User: The target is a carbohydrate-binding protein from the Terrabacteria group.

Target sequence: MVPTTYEAELGTVNRAIIYKSGKASNGAYVGGIDYSDSYVDFYVDAPAAGTYTMTIRYANGTGENSTHLLGYNGGPWQTVTYPPTEGWGKFATITVPGINLNAGQNIIRLNKGSTGYAELDCISFDF

Starting minibinder: DTAARERQIYGGLTARQAAAIDEDLLERLLNLLENIEAAAGNPPLQEMYVRAYRRHIDPVRRL

The predicted pose of the binder on its target:
């Protein structure tokens, strides 16, 4: 199965920065998620209602764990923790299990968390 | 102008400091300088880019 990928720079980017890089999926990624209202919204089309695992491709050059707040479908915020990567512009992946999606469009937000400055390249699902 | 922006980034750095700027960090700093210039006339937006630029260059300058 080929994962379905949603690019951060093609979502809604609020109070954040789109960077260009040949190493990023589709040539761009989003950083500067630094203000309490900084976020990216991803518009995810699920083929069926169900529970899915989300993969996040990210960069974290701080040398310490960084966080975002994940929110979707009117549910509670949950913290996503991003271990350090090899540096800024150097990407790794993490997974977030237990993502309950409706059939059709879902809006998934990754918002500034309490710690650090992790940056978003894309998310993906195995639909 | 990319050459002028590179001179701005590297100006005043020691050799050790300059070596700390790898290809990916340089690309980011260049993106930010371009964005700062393009945001002239929009101070809140420009300030966001300046803040990001300082976040990434200041650790190099402290080496």
């Amino acid at each position: 199965m080929v994962p379905t990928t949603y690019e951060a720079e093609l979502g809604t980017v609020n109070r954040a920065i789109i960077y260009k890089s040949g190493k990023a999926s589709n040539g761009a990624y989003v950083g500067g998620i630094d203000y309490s209202d900084s976020y990216v919204d991803f518009y995810v089309d699920a083929p069926a209602a169900g529970t899915y695992t989300m993969t996040i491709r990210y960069a974290n050059g701080t040398g310490e764990n960084s966080t975002h707040l994940l929110g979707y479908n009117g549910g509670p915020w949950q913290t996503v923790t991003y271990p350090p990567t090899e540096g800024w512009g150097k990407f790794a992946t993490i997974t977030v299990p237990g993502i309950n999606l409706n059939a059709g469009q879902n809006i998934i937000r990754l918002n500034k968390g309490s710690t650090g400055y992790a940056e978003l390249d894309c998310i993906s699902f195995d639909f | 102008d990319t050459a002028a922006r590179e001179r701005q980034i590297y100006g005043g750095l020691t050799a050790r400091q300059a070596a700390a700027i790898d290809e990916d960090l340089l690309e980011r700093l260049l993106n930010l300088l371009e964005n700062i210039e393009a945001a002239a006339g929009n101070p809140p937006l420009q300030e966001m880019y300046v803040r990001a630029y300082r976040r990434h260059i200041d650790p190099v300058r402290r080496l």

All structures and outcomes here are model predictions, untested by experiment.

What happens when the binder changes E to D at position 27, N to E at 31, and R to K at 51 and 55?

Model: The modelled interaction gets weaker, and no reliable pose emerges. Originally, binder E27 and N31 hydrogen-bond to the target's S21 and K20 backbone, respectively, while both arginines pair with target D34. Lysine keeps the charge with fewer hydrogen-bond donors, but no single replacement can be blamed. The starting design remains the parent.

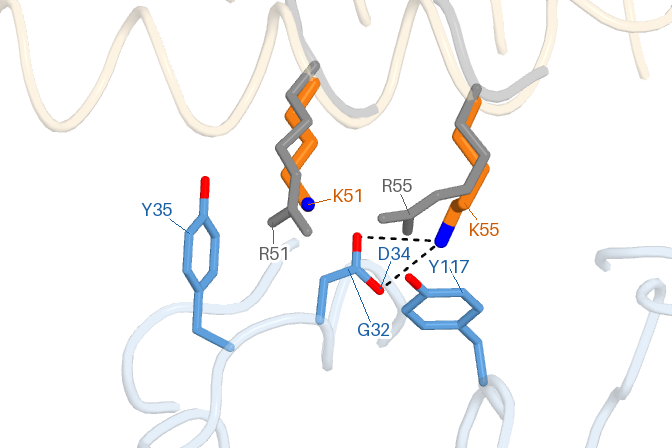
R to K at binder positions 51 and 55 near target D34, Y35 and Y117, with old side chains gray, new ones orange and target residues blue. In every panel, a dashed line is a polar contact in that particular model; the text follows the consensus of the predictions, so the two can differ.

User: What about D to Y at position 24 and L to I at 32, both in helix 3?

Model: The modelled interface deteriorates, leaving the binder's placement uncertain. In the parent, D24 forms salt bridges with target K23 and K90, and L32 rests on target I17 and Y19. Losing the negative charge or moving the side chain's branch could each contribute.

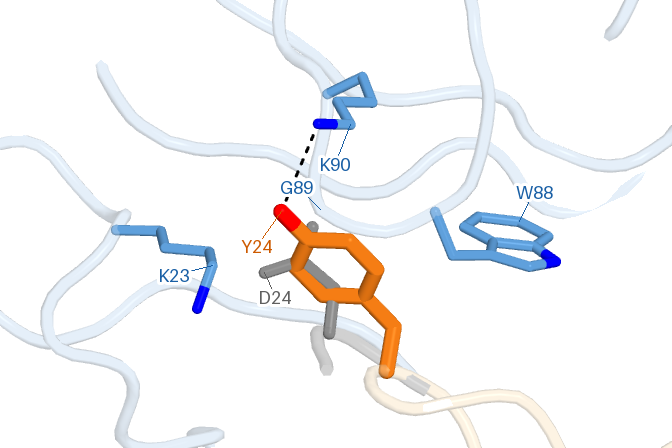
D to Y at binder position 24, near target K23 and K90.

User: And N to Q at position 31 alone?

Model: The modelled interaction gets much stronger. Glutamine keeps the hydrogen bond to the target's K20 backbone and also lies against that residue, so its extra methylene probably gives a better fit. The gain comes despite binder E27 losing its bond to target S21 and binder L32 leaving target I17. This becomes the parent.

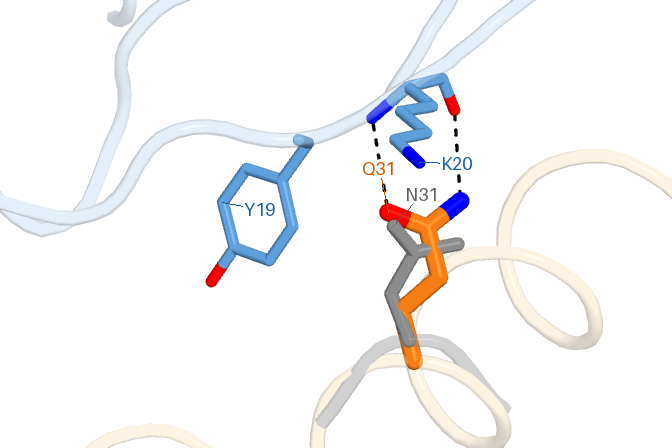
N to Q at binder position 31, beside target Y19 and K20.

User: How about T to I at position 2, Q to R at 8, M to Y at 48 and H to W at 56?

Model: The modelled interface deteriorates. Positions 2 and 8, in helix 1, make no lasting target contact. In helix 4, Y48 adds hydrogen bonds to the backbone of target R15, A16 and G32, and W56 reaches target Y117 as well as W88. However, binder D22 and D24 lose their salt bridges to target K90, and binder R28 leaves target W88. The larger rings may shift the binder.

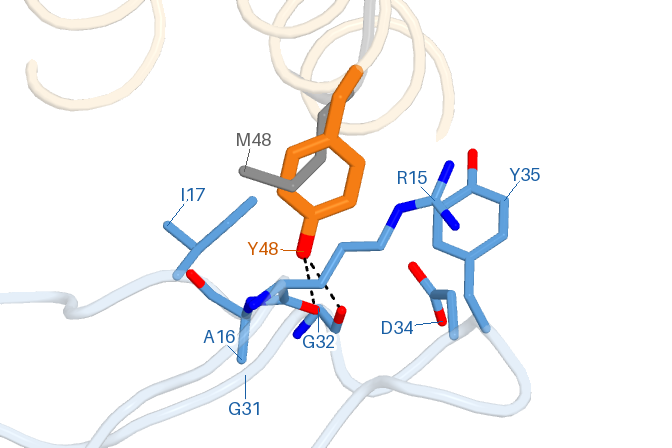
M to Y at binder position 48, near target R15, A16, I17 and G32.

User: What do E to D at position 34 and N to Y at 35 do?

Model: They improve the modelled interface, and both carry forward. In helix 3, binder N35 only grazes target I17, whereas Y35 covers it and hydrogen-bonds to the target's I18 backbone. Tyrosine suits a strand offering both nonpolar surface and backbone partners. Binder position 34 has no stable contact either way, making tyrosine the likelier contributor, though it is not isolated.

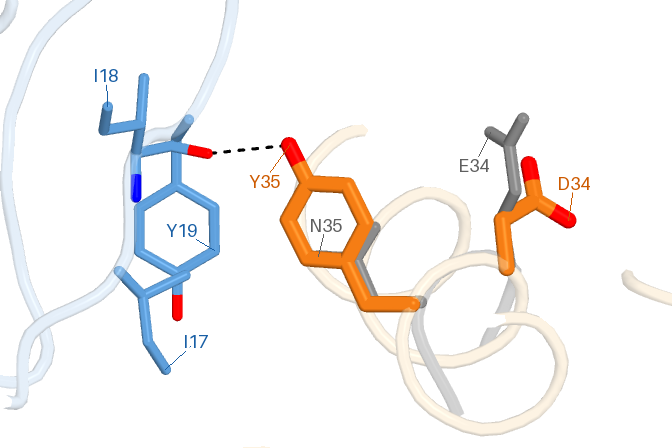
E to D at binder position 34 and N to Y at 35, near target I17, I18 and Y19.

User: What about D to S at position 1, E to A at 6, A to R at 18 and D to N at 58?

Model: The modelled interaction gets stronger, making this the new parent. None of these positions touches the target consistently, before or after, so contacts do not explain it. Together the replacements make the binder's net charge more positive, which might matter.

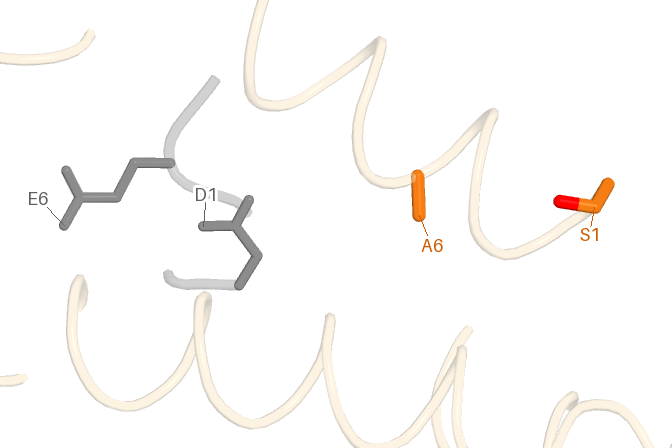
D to S at binder position 1 and E to A at 6, with the old binder laid onto the new pose.

User: And Q to N at position 31, L to F at 32, Y to L at 49 and R to M at 51?

Model: The modelled interface deteriorates sharply, with no dependable pose. The design undoes the favorable glutamine beside target K20 and alters the side chains resting on target Y19, I17 and Y35. The reversal plausibly hurts, but its share is unknown.

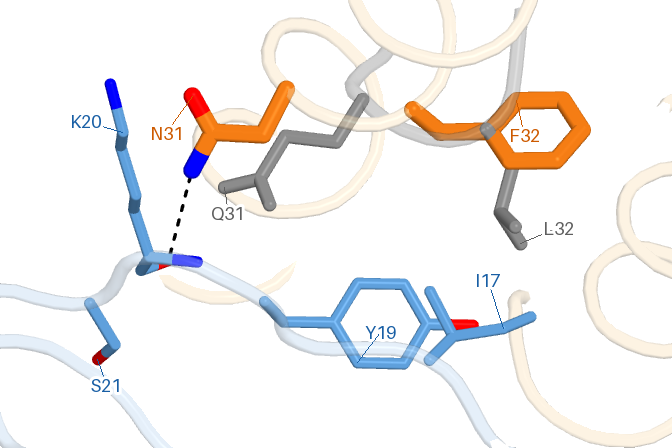
Q to N at binder position 31 and L to F at 32, near target Y19 and K20.

User: What does D to L at position 22 do?

Model: The modelled interaction gets much weaker. From the loop before helix 3, binder D22 forms a salt bridge with target K90. Leucine cannot pair with that charge and finds no lasting contact, while binder D24 slips off target G89. This single replacement suggests the aspartate anchors the loop.

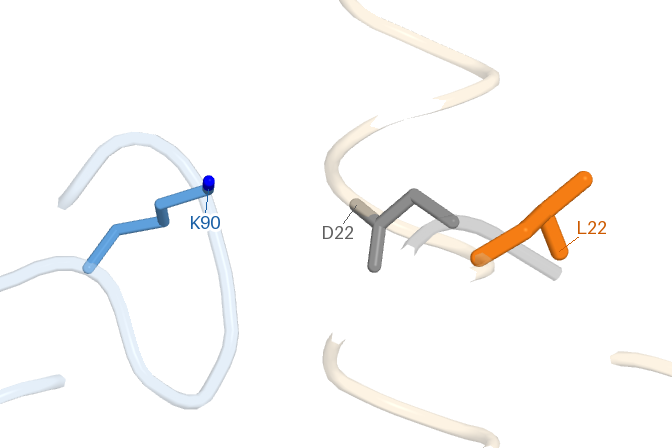
D to L at binder position 22, with target K90.

User: How about M to F at position 48 and R to F at 51?

Model: A large deterioration of the modelled interface follows. Binder F48 touches target R15, A16, I17 and Y35, just as methionine does. Binder F51 keeps the contact with target Y35 but also presses on target D34, an unsuitable partner for a nonpolar ring. Despite added packing elsewhere, binder R28 loses its hydrogen bond to target Y29.

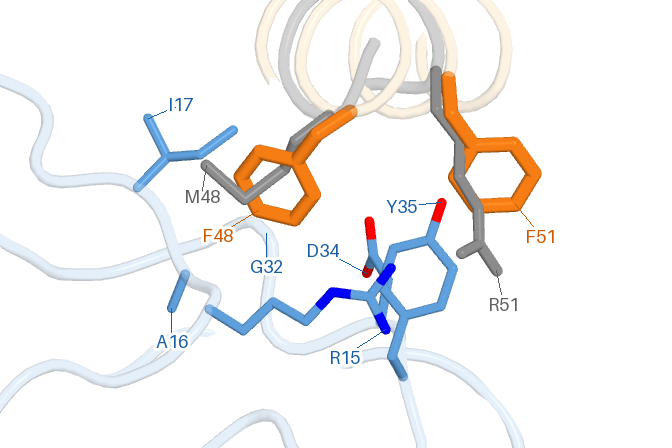
M to F at binder position 48 and R to F at 51, near target I17, D34 and Y35.

User: What about D to E at position 24, Y to R at 35, Y to R at 49 and R to I at 55?

Model: The modelled interaction gets far weaker, and the binder cannot be placed reliably. Charged side chains replace the tyrosines covering nonpolar target I17, isoleucine cannot supply R55's salt bridge to target D34, and the acid facing target K23 and K90 lengthens. Any of these could contribute.

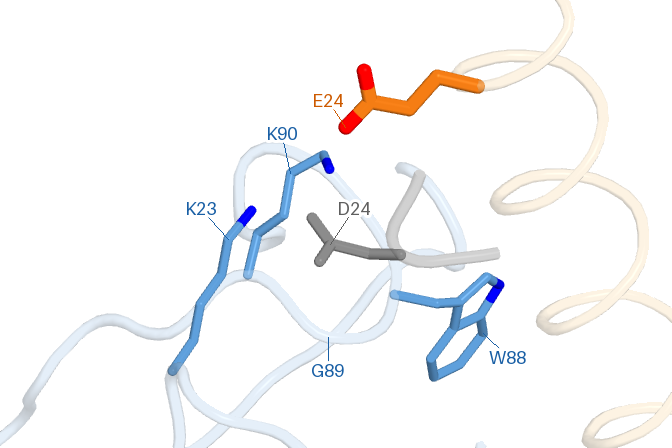
D to E at binder position 24 near target K23 and K90, with the variant laid onto the parent's pose.

User: And A to Q at position 52?

Model: The modelled interface is essentially unchanged, so the parent stays. In helix 4, alanine only brushes target I17 and Y19, while glutamine lies against target I17 and G32 and hydrogen-bonds to target D34. The cost of desolvating and ordering a flexible polar side chain may cancel that gain.

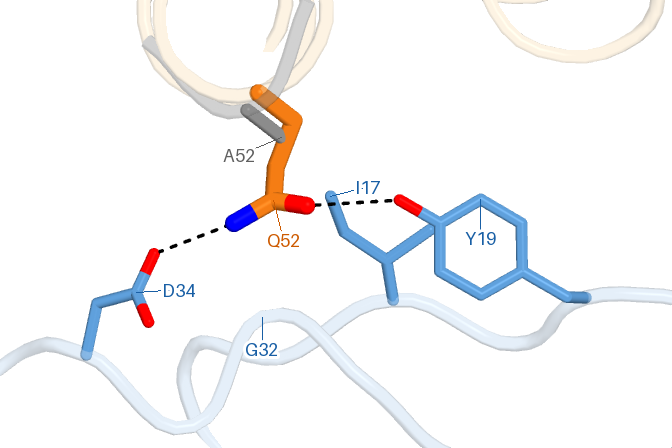
A to Q at binder position 52, among target I17, Y19, G32 and D34.

User: What happens with D to H at position 22 and R to K at 55?

Model: The modelled interaction gets much weaker. Binder K55 preserves arginine's salt bridge to target D34 and contact with target Y117, but binder H22 loses the pairing with target K90. Given the leucine result, position 22 is the likelier cause.

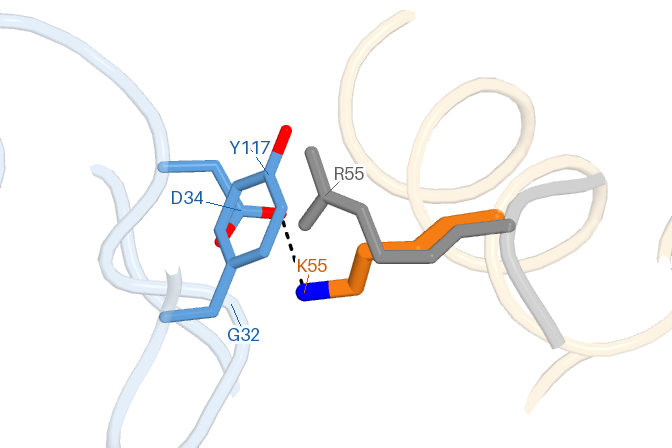
R to K at binder position 55, beside target D34 and Y117.

User: How about E to Q at position 27 and M to S at 48?

Model: The modelled interaction stays about level, and neither is kept. Binder E27 hardly reaches the target, whereas Q27 hydrogen-bonds to the target's K20 backbone and touches target S21. Serine gives up most of methionine's packing around target I17 and Y35. The effects may offset each other, or both may be small.

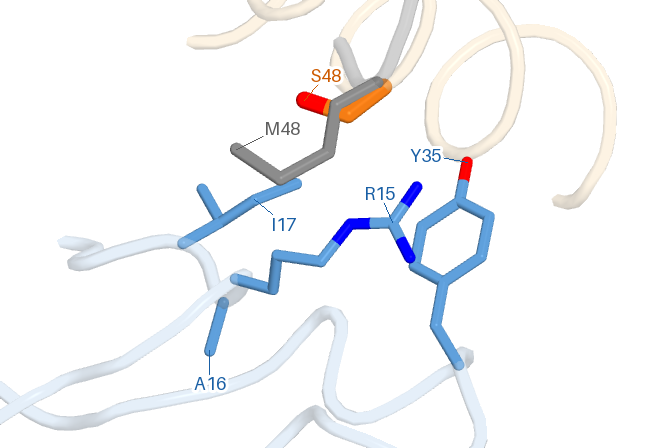
M to S at binder position 48, near target R15, A16, I17 and Y35.

User: And D to H at position 22, Y to A at 35, Y to Q at 49 and R to L at 55?

Model: The modelled interface deteriorates greatly, with no trustworthy pose. The design removes the charges that pair with target K90 and D34, along with both rings on target I17. Their separate costs cannot be distinguished.

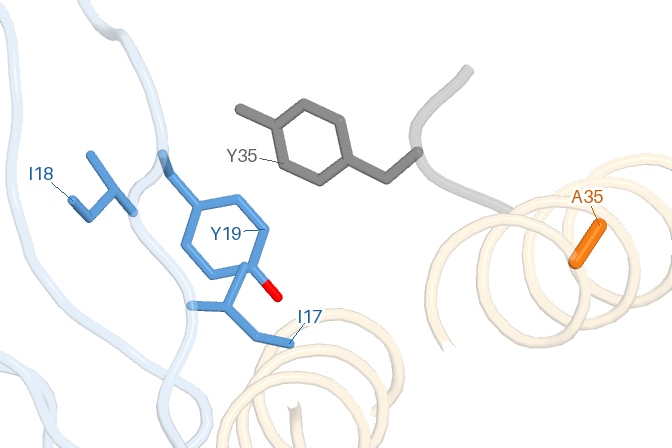
Y to A at binder position 35 near target I17 and I18, with the variant laid onto the parent's pose.

User: What about A to P at position 15 and L to E at 30?

Model: The modelled interface holds roughly steady, and the parent is retained. These positions, in helices 2 and 3, make no persistent target contact in either design, which probably explains the tolerance.

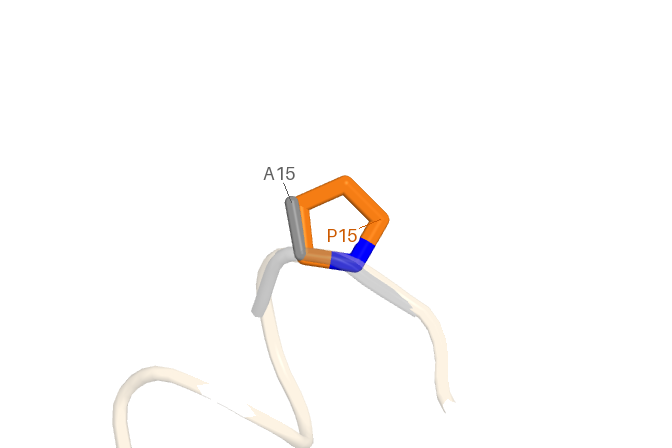
A to P at binder position 15, with no target residue nearby.

User: What do Q to E at position 31 and L to I at 32 do?

Model: The modelled interaction gets far weaker, although the contacts give little explanation. Binder E31 still bonds to the target's K20 backbone and now touches target Y19, where I32 rests as leucine does. Partly burying a charge may be costly, and isoleucine favors helices less than leucine.

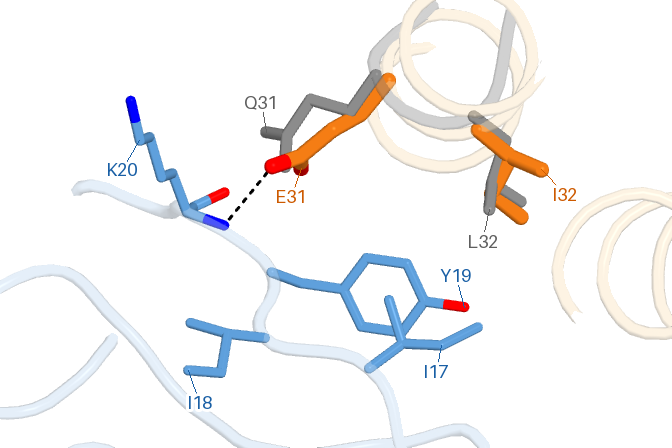
Q to E at binder position 31 and L to I at 32, near target Y19 and K20.

User: And D to N at position 24 with H to Y at 56?

Model: The modelled interface deteriorates. Binder Y56 sits on target W88, as histidine does. Binder N24 trades salt bridges with target K23 and K90 for hydrogen bonds to K23 and the W88 backbone, and binder D22 also loses target K90. Neutral bonds seem a poor substitute beside these lysines.

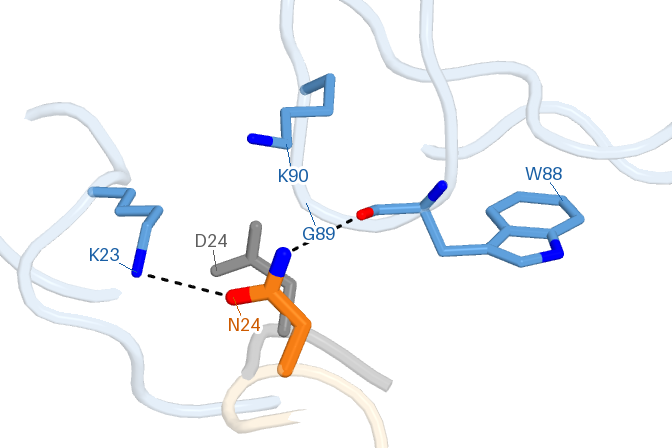
D to N at binder position 24, near target K23, W88 and K90.

User: What does M to Y at position 48 do by itself?

Model: It makes the modelled interaction much weaker. Tyrosine retains methionine's packing partners and adds hydrogen bonds to the backbone of target R15 and G32, so the contacts alone do not explain the drop. A bulky, rigid ring may fit poorly here, consistent with the phenylalanine design and the tolerated serine design.

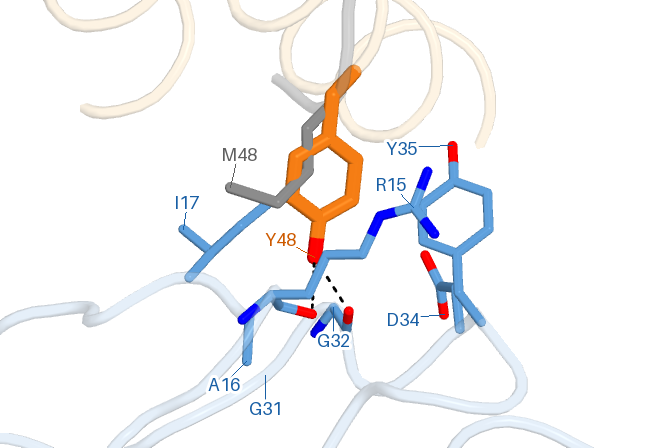
M to Y at binder position 48, near target R15, I17, G32 and Y35.

User: How about D to E at position 22, D to N at 24, Y to N at 49 and H to Y at 56?

Model: The modelled interface deteriorates markedly. Binder E22 keeps its charge but only skims target K90, N24 again exchanges salt bridges for hydrogen bonds, and N49 nearly loses target I17. These losses apparently outweigh a new hydrogen bond from binder Y56 to target E119.

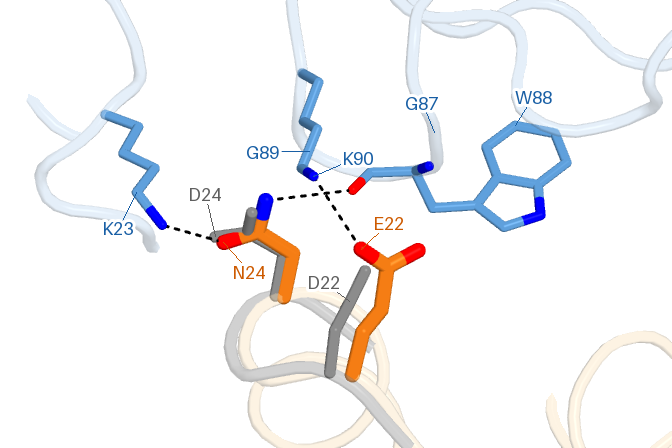
D to E at binder position 22 and D to N at 24, near target K23, W88 and K90.

User: Which design is best overall?

Model: The standing parent, whose modelled interaction is much stronger than the starting design's and whose pose is predicted with confidence. It carries S1, A6, R18, Q31, D34, Y35 and N58.

Final sequence: STAARARQIYGGLTARQRAAIDEDLLERLLQLLDYIEAAAGNPPLQEMYVRAYRRHINPVRRL

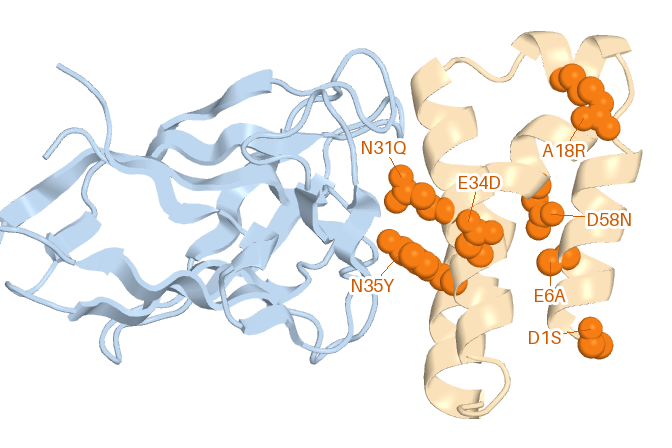
The final complex, with the target pale blue, the binder pale orange and side chains differing from the start as orange spheres.

User: What does this target want from a binder?

Model: The predictions favor aspartates at binder positions 22 and 24 facing the target's lysines, and glutamine at 31 against the target's K20 backbone. They favor tyrosines at 35 and 49 over target I17, leucine at 32 on target Y19, and flexible methionine at 48. Binder R28, never replaced, engages target Y19, Y29, W88 and E119. Binder R51 rests on target Y35, R55 supplies a positive charge for target D34, and H56 touches target W88.

Single replacements argue most clearly against leucine at 22, asparagine at 31 and tyrosine at 48. Combined replacements also caution against neutralizing 24, charging 31 or removing the tyrosines. Extra contacts alone do not ensure stronger predicted binding.